Substitutions in a nanobody against a Chitinophagaceae L,D-transpeptidase catalytic domain

Target, the L,D-transpeptidase catalytic domain: MKKLFFVPFICFITLTSFAPEHMPNGDEKKFPSLLPSVSDESPLVSKWVDSAYSQLKLDSLGLQKNVFFYACKGYQFMLSKNALHKPQLLTICDYSQPSNSKRLYVIDLKEGKVLYNTYVSHGKNSGAIYATSFSNKPESHKSSLGFMITGETYNGKNGYSLHFDGIEPGINDKVRSRDIVMHGSNYVNAQRADEGTSMGRSYGCPAISYNEHKIIIDAIKGGSCFFIYANDKWYASSSRVLNARFDWQLSASLDVTAVNN

Starting nanobody (VHH): QVQLQESGGGLVQAGGSLRLSCTTSGFTVEYAVMSWFRQAPGEEREFVGAILGLFGVTDYADSVKGRFTISRDNAKNTFYLQMNSLKTEDTAVYYCARLVLGYSGKLKAVWGQGTQVTVSS

Backbone model:
């Protein structure tokens, strides 16, 4: 309805940051412009997002406010379903940023701090310096997008690894059967980032440095919210979670007859 | 199973104060979206105020701003409404609610049973 459409905010997100300048297509970017913005929500939602974003200093860490807003929507959705065993944690893997930036954010919402901000790879068929192509298909070697719940760990050929379960049907519901996991990698590190080297080399897995992978996996394993975002037109139009509107003022549209838990 | 139970209602003189409690089980208040609503005789249920998530962001209906305060005790899993400077128009049945969002984007409420607040002149 309202957000359908509109528009002035689109222009102001403008991607004046350096990352959008490197997008190969040159086509109009329809990312935040097609999705509800934080300003399209009720004042209560806007206050929460603004307060949390500011307290966490996410601007200084390079995460755009609307990406954080989208993460918060999926977090609240999962929380309302009692799906999270670690409801204090929110992990954001922001593929709208280049692979040589610290685009993984592990956030402790209860303590009000970012526990880890580091590098993360994407699938080799998703792109090089930027991830621009994504898939839910087995064997595509492309990254998946959207909201997931962290599962159990195991030791495989890439060492200590973390399973995910996708919660968006048709978007990421094959993540587990595709063996898309978080694991360590030697090709993800600060030196390669400083040299401008691409970190799009996994078979679709979000890989992190072997120096950090155990401590990060241990922090987020066992039922926390994991969100993989990108400026992807299909995901923006397809995600029911991102396109939902939260109206906390509970106007006349609230269904007061609903009593299900 | 999610359960909510209000208490603390009663009769109070205009200008007085009253504190409502909402005891909850089956979910963690600290992470939840919690709200107070009220319903006067012959009226639709109206929003009083809400608290959202871990950062304690609140909002209130204009008619109660500055007089009513929402708080919670996370250790007791309990949700409160402090009502000060009460007016006769505050007379209503007060409900606590947990707000839940479905895939459609439609808010749903899990309601308590309500507690009567009567403000006499």
């Amino acid at each position: 309805m309202k957000k359908l459409f509109f528009v002035p905010f689109i222009c102001f997100i403008t991607l004046t940051s350096f990352a959008p300048e490197h997008m190969p297509n040159g086509d109009e970017k329809k990312f935040p412009s097609l999705l509800p913005s934080v300003s399209d929500e009720s004042p209560l939602v806007s206050k929460w997002v603004d307060s949390a974003y500011s307290q966490l200093k996410l601007d200084s860490l390079g995460l755009q406010k609307n990406v954080f807003f989208y993460a918060c929507k999926g977090y609240q959705f999962m929380l309302s379903k009692n799906a999270l065993h670690k409801p204090q944690l929110l992990t954001i893997c922001d593929y709208s940023q280049p692979s040589n930036s610290k685009r993984l954010y592990v956030i402790d919402l209860k303590e009000g701090k970012v526990l880890y901000n580091t590098y993360v790879s994407h699938g080799k068929n998703s792109g090089a310096i930027y991830a621009t192509s994504f898939s839910n298909k087995p064997e595509s070697h492309k990254s998946s997008l959207g909201f997931m719940i962290t599962g159990e760990t195991y030791n495989g050929k890439n060492g200590y690894s973390l399973h995910f379960d996708g919660i968006e049907p048709g978007i990421n519901d094959k993540v587990r059967s595709r063996d898309i996991v978080m694991h360590g990698s030697n090709y993800v590190n600060a030196q390669r980032a400083d040299e401008g080297t691409s970190m799009g080399r996994s078979y679709g897995c979000p890989a992190i440095s072997y120096n950090e992978h155990k401590i990060i996996i241990d922090a987020i394993k066992g039922g926390s919210c994991f969100f993989i975002y990108a400026n992807d037109k299909w995901y923006a139009s397809s995600s029911r979670v991102l396109n939902a509107r939260f109206d906390w003022q509970l106007s006349a549209s609230l269904d007061v007859t609903a009593v299900n838990n | 199973q999610v359960q909510l139970q209000e208490s603390g209602g009663g009769l109070v003189q205009a200008g007085g104060s009253l504190r409502l409690s909402c005891t909850t089980s089956g979910f963690t208040v600290e992470y939840a979206v919690m709200s107070w609503f009220r319903q006067a005789p012959g009226e639709e249920r109206e929003f009083v105020g809400a608290i959202l998530g871990l950062f304690g962001v609140t909002d209130y209906a204009d008619s109660v701003k500055g007089r009513f305060t929402i708080s919670r005790d996370n250790a007791k899993n309990t949700f409160y409404l402090q009502m000060n400077s009460l007016k006769t128009e505050d007379t209503a049945v007060y409900y606590c609610a947990r707000l839940v969002l479905g895939y459609s984007g439609k808010l749903k409420a899990v309601w308590g049973q309500g507690t009567q607040v009567t403000v006499s002149s």

The site combined a helical surface, including target Leu44, Trp48, Phe77 and Leu79, with a loop carrying target Phe246, Trp248 and Leu250. The binder's CDR1 reached target Leu79, CDR2 lay around target Trp48, and CDR3 spanned helices and loop. Numbering is sequential along each chain and follows no antibody scheme.

All structures and binding effects here were computed, and none was measured. Each round made two substitutions in the reference, meaning the best binder up to that point.

Round 1. Here Leu101→Ile with Leu107→Gly sharply lowered predicted binding. In the reference, these CDR3 leucines lay against the target loop, Leu101 at target Phe246 and Leu107 at target Asp247, Trp248 and Leu250. The variant could not be placed reliably. Glycine removes a hydrophobic side chain and loosens the backbone, a plausible cost, although its effect was not isolated.

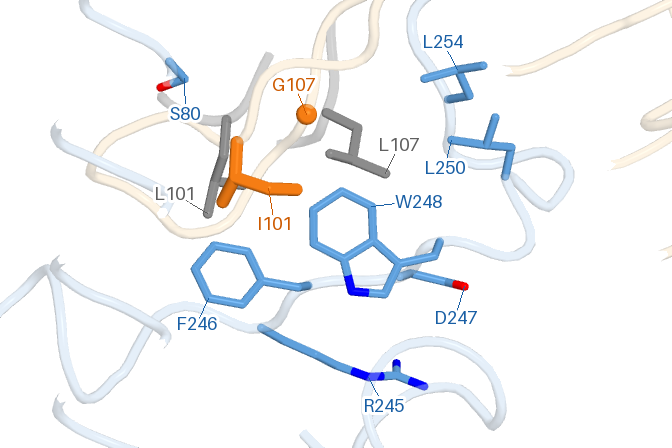
Leu101→Ile and Leu107→Gly overlaid on the reference pose, with old side chains gray, new ones orange, and target residues including Phe246, Trp248 and Leu250 blue. These views use one predicted model apiece and draw its polar contacts as dashes; the text goes by what most predictions agree on, which may be fewer bonds.

Round 2. In the presence of Leu99→Val and Gly102→Asn, modelled binding appeared greatly diminished. In CDR3, Leu99 had rested on target Trp248, while Gly102 had no consistent partner. No dependable pose emerged. Valine may have been too short to reach the tryptophan, or the loop may have needed the backbone freedom of glycine.

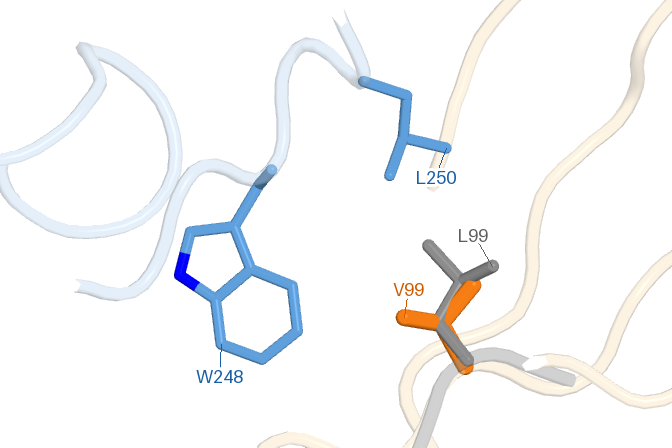
Leu99→Val overlaid on the reference pose, beside target Trp248 and Leu250.

Round 3. Predicted binding after Tyr31→Asn and Arg98→Thr was far worse than that of the reference. Tyr31 in CDR1 had covered target Leu79, Pro87 and Gln88, and Arg98 in CDR3 had hydrogen-bonded to the backbone of target Leu79. The variant's placement was uncertain, but two short polar side chains would probably struggle to replace a broad ring and a long hydrogen-bond donor.

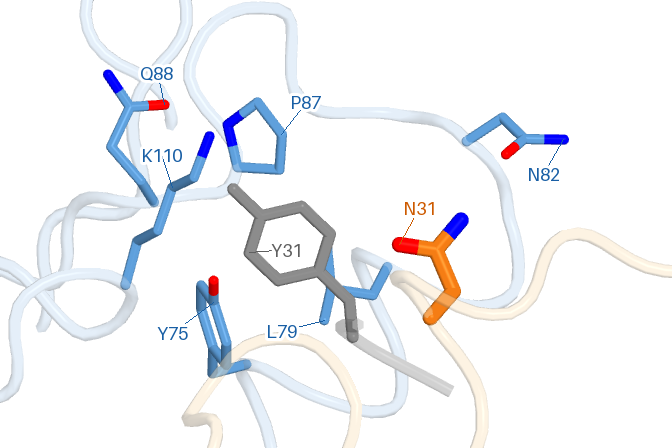
Tyr31→Asn with target Leu79, Asn82, Pro87 and Gln88.

Round 4. The variant with Tyr31→Leu and Lys108→Glu, set against the reference, was a weaker binder in the prediction. Lys108 in CDR3 had only grazed target Asp255, and the new contacts could not be assigned with confidence. Leucine may have been a poor substitute for the flat ring beside target Pro87, and glutamate may have been repelled by the aspartate.

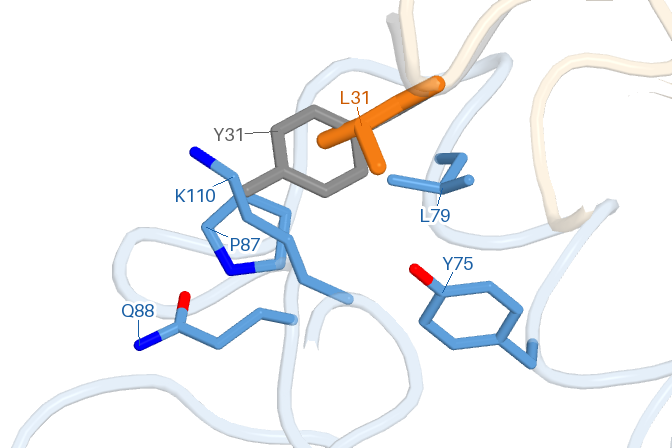
Tyr31→Leu with target Tyr75, Leu79, Pro87 and Gln88.

Round 5. Tyr31→Phe and Val100→Ile were evaluated, and this binder was expected to bind about as strongly as the reference. Phe31 kept the contacts with target Leu79, Pro87 and Gln88, and Ile100 in CDR3 met target Ser80 as valine had. This suggested that the tyrosine hydroxyl was dispensable. The starting design remained the reference.

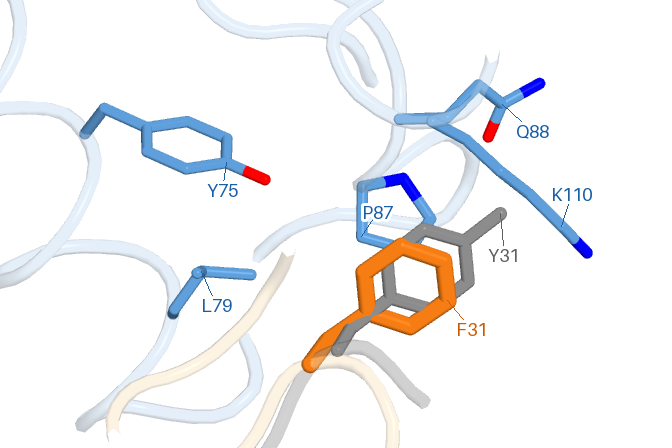
Tyr31→Phe with target Leu79, Pro87 and Gln88.

Round 6. Here Leu101→Ile with Tyr103→Trp raised predicted binding, and both were carried forward. Ile101 stayed on target Phe246. Trp103, also in CDR3, kept target Phe77 and exchanged target Val241 for Arg240, while the binder's Leu52 lost contact with target Trp248. The larger indole may have fitted the phenyl ring and arginine side chain better, though the credit belongs to the pair. Isoleucine's presence here also made Gly107 the likelier problem in round 1.

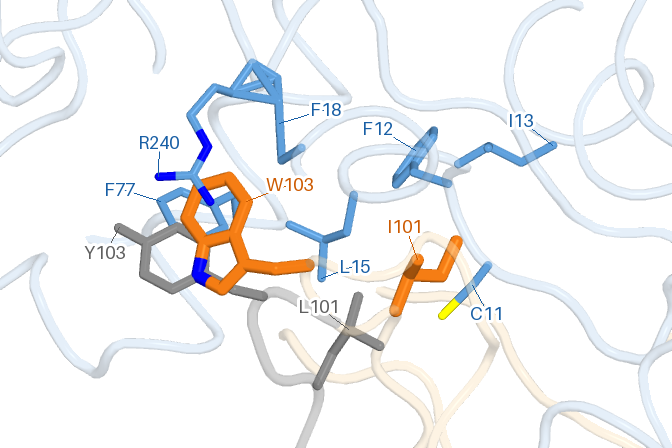
Tyr103→Trp and Leu101→Ile with target residues including Phe77 and Arg240.

Round 7. With Val100→Thr and Gly105→Ala present, computed binding appeared much diminished. Val100 had leaned on target Ser80, and Gly105 in CDR3 had just brushed target Arg245 and Asp247. The variant had no trustworthy pose. Threonine adds polarity and alanine restricts the backbone, but these modest contacts did not explain so large a drop.

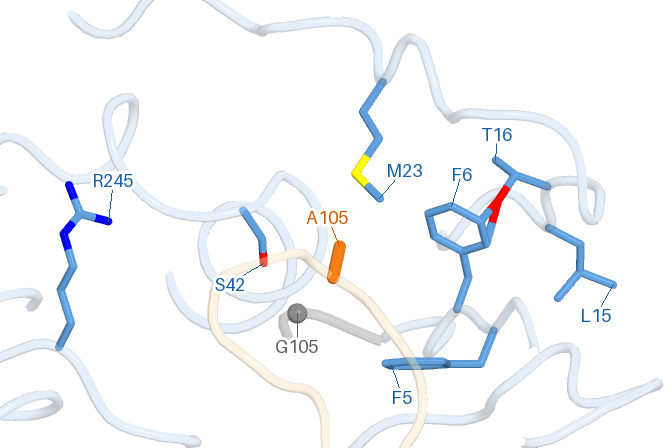
Gly105→Ala with target residues including Ser42 and Arg245.

Round 8. Modelled binding after Lys106→Ser and Lys108→Arg was on par with the reference, so neither was kept. Ser106 gave up lysine's faint contact with target Asp247. Lys108 had by now settled against target Asp255, whereas arginine only skimmed target Leu254. The pose shifted, bringing Trp103 onto target Pro169 and taking Val110 off target Val259. Neither CDR3 lysine seemed essential.

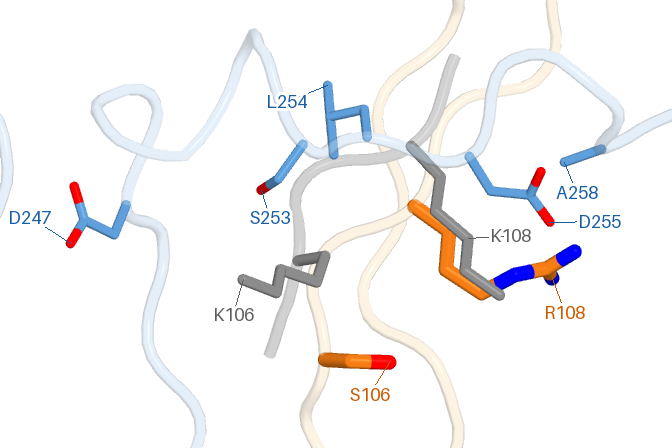
Lys108→Arg and Lys106→Ser with target Asp247, Leu254 and Asp255.

Round 9. The variant with Glu30→Asp and Leu107→Trp was predicted to be roughly equivalent to the reference and was not kept. In CDR1, the shorter Asp30 lost glutamate's contact with target Lys110. Leu107 had touched target Leu250 and Leu254, whereas tryptophan lay against target Phe246 and Trp248 and hydrogen-bonded to the backbone of target Arg245. As the binder moved, Leu52 regained target Trp248 and Phe55 left target Trp48. Gains and losses may have cancelled.

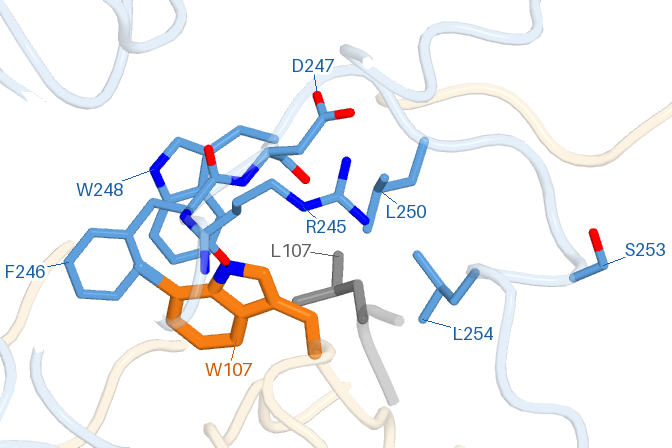
Leu107→Trp with target Arg245, Phe246, Trp248 and Leu250.

Round 10. Glu30→Asn and Asp59→Phe gave a binder expected to bind more weakly than the reference. Glu30 had contacted target Lys110, and Asp59 in CDR2 had contacted target Leu44. No reliable pose showed what replaced them. Both substitutions removed negative charge near lysines, which may have mattered, since Asp59 had formed a salt bridge with target Lys47 in the starting design. Phenylalanine's bulk was another possible cause.

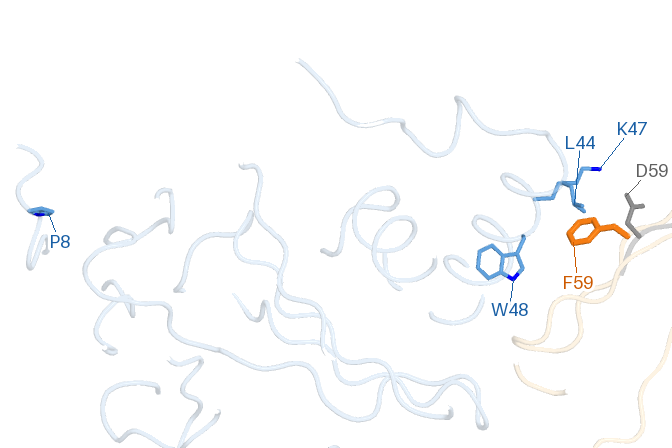
Asp59→Phe with target Leu44, Lys47 and Trp48.

Round 11. Here Trp103→Pro with Leu107→Pro lowered computed binding severely. Trp103 had engaged target Phe77 and Arg240, and Leu107 target Leu250 and Leu254. The variant found no convincing position. Two prolines probably reduced the hydrophobic surface on offer while also bending CDR3 out of shape.

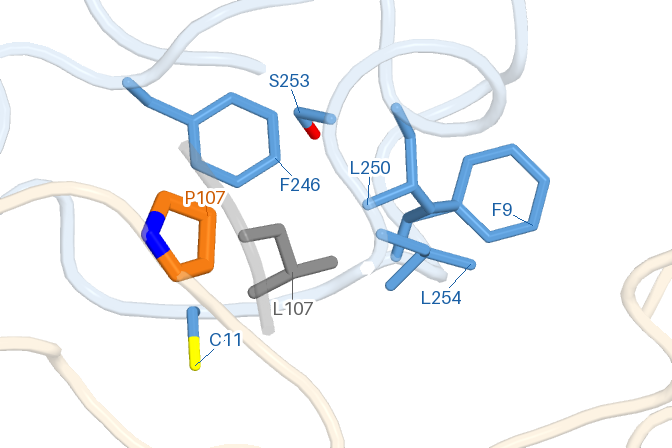
Leu107→Pro overlaid on the reference pose, near target Phe246, Leu250 and Leu254.

Round 12. In the presence of Leu52→Met and Leu107→Val, predicted binding appeared greatly enhanced, and this became the reference. Met52 in CDR2 kept target Leu44 and Trp48 and reached target Gln76, though the backbone hydrogen bond to that tryptophan was lost. Val107 kept target Leu254 and traded target Leu250 for Trp248. The pose shifted, giving the Ile101 backbone a hydrogen bond to target Ser80, while Glu30 left target Lys110 and Val110 left target Val259. Flexible methionine and compact valine may together have let the binder seat better.

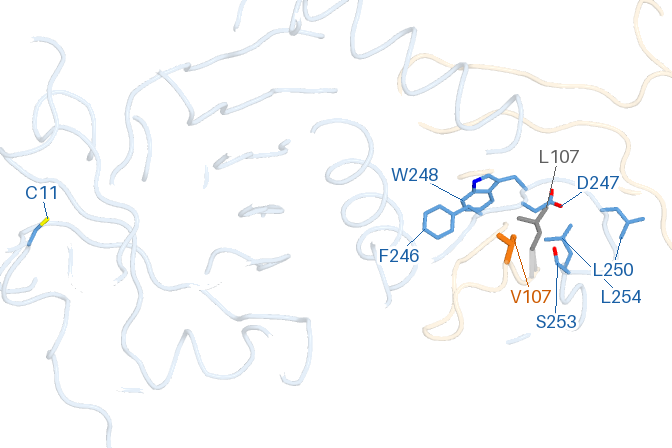
Leu107→Val with target Phe246, Trp248, Leu250 and Leu254.

Round 13. Binding after Val57→Pro and Gly102→Ser was modelled as far worse than that of the reference. Val57 in CDR2 had sat against target Lys47 and Trp48, and Gly102 had lightly touched target Phe77 and Lys81. The new arrangement was uncertain. Proline may have distorted CDR2, but this result and round 2 also both fitted a need for glycine at binder position 102.

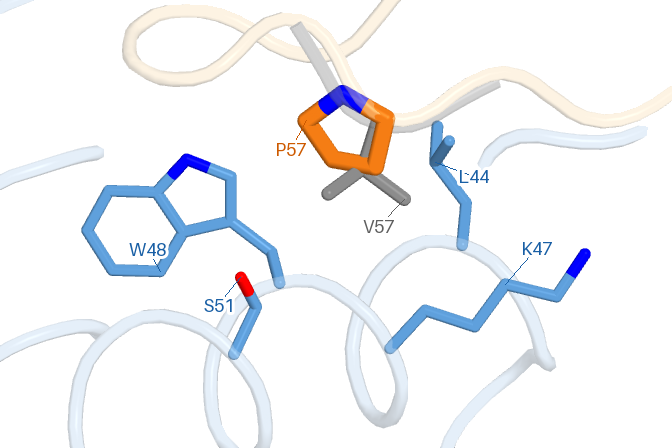
Val57→Pro overlaid on the reference pose, near target Leu44, Lys47, Trp48 and Ser51.

Round 14. The variant with Leu99→Asn and Ile101→Val, set against the reference, was a weaker predicted binder. Asn99 still met target Trp248. Val101 retained target Phe246 and Trp248 but lost target Phe77 and the hydrogen bond to target Ser80. Val100 also left that serine. New hydrogen bonds, from Gly26 to target Asn82 and from Arg98 to target Ser80, did not compensate, perhaps because nonpolar coverage of the aromatic rings mattered more.

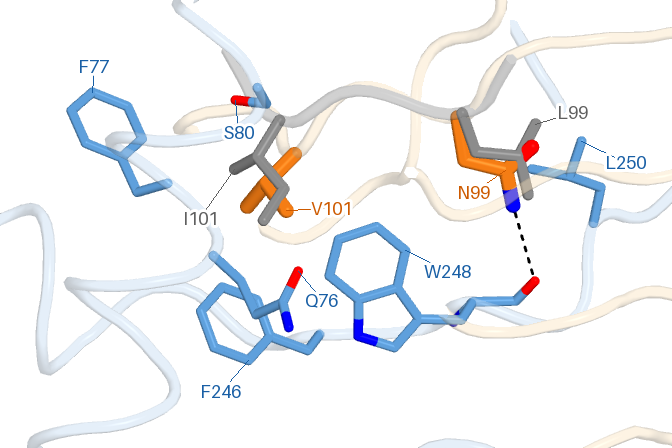
Ile101→Val and Leu99→Asn with target Phe77, Ser80, Phe246 and Trp248.

Round 15. Leu54→Pro and Gly105→Leu were evaluated, and this binder was predicted to bind more strongly than the reference, so both were kept. Leu54 in CDR2 had contacted target Leu109 and Lys110. Proline kept the first and added packing and a backbone hydrogen bond with target Trp48. Gly105 had scarcely reached the target loop, whereas leucine lay against target Phe77, Arg240, Val241 and Ala244, plausibly filling an unused, largely hydrophobic patch. Elsewhere, Glu30 regained target Lys110, framework Phe37 added target Gln249, and Met52 added target Trp248. Either substitution, or both, could have supplied the gain.

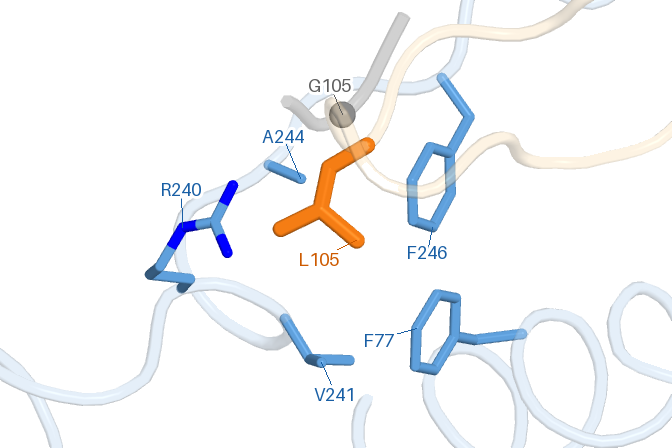
Gly105→Leu with target Phe77, Arg240, Val241, Ala244 and Phe246.

The best design overall was the round 15 variant, which carried Leu52→Met, Leu54→Pro, Leu101→Ile, Tyr103→Trp, Gly105→Leu and Leu107→Val. Its predicted binding was far better than that of the start, and its interface was modelled with confidence.

Final sequence: QVQLQESGGGLVQAGGSLRLSCTTSGFTVEYAVMSWFRQAPGEEREFVGAIMGPFGVTDYADSVKGRFTISRDNAKNTFYLQMNSLKTEDTAVYYCARLVIGWSLKVKAVWGQGTQVTVSS

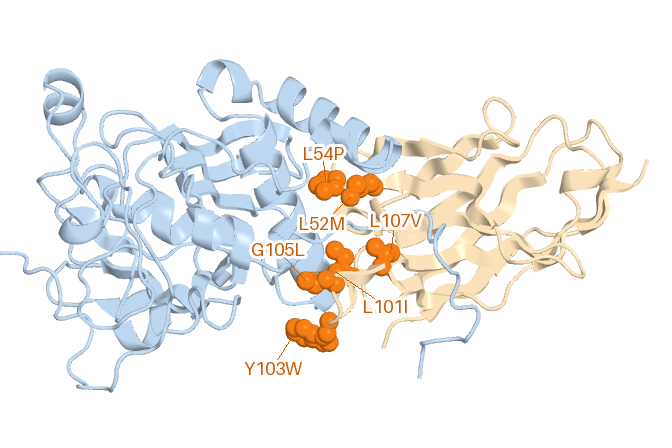
The whole final complex, with the target pale blue, the binder pale orange, and side chains that differ from the start as orange spheres.

For this target, the predictions favored a hydrophobic CDR3 spread over target Phe77, Phe246 and Trp248. In the binder, that meant leucine at 99, isoleucine at 101, a large aromatic at 103, leucine at 105 and a nonpolar side chain at 107, where compact valine was enough. Around target Trp48, they favored the binder's Met52, Pro54, Phe55 and Val57. Near target Leu79 and Ser80, they favored an aromatic ring at binder position 31, arginine at 98 and valine or isoleucine at 100. The binder's acidic Glu30 and Asp59 completed the final interface with salt bridges to target Lys110 and Lys47, respectively.

The predictions disfavored variants that put smaller or polar residues at binder positions 99 and 100, removed the ring at 31, replaced Gly102, or dropped both acidic side chains. The same went for glycine at 107 and proline at 57, 103 or 107. Because substitutions came in pairs, each of these preferences is an inference.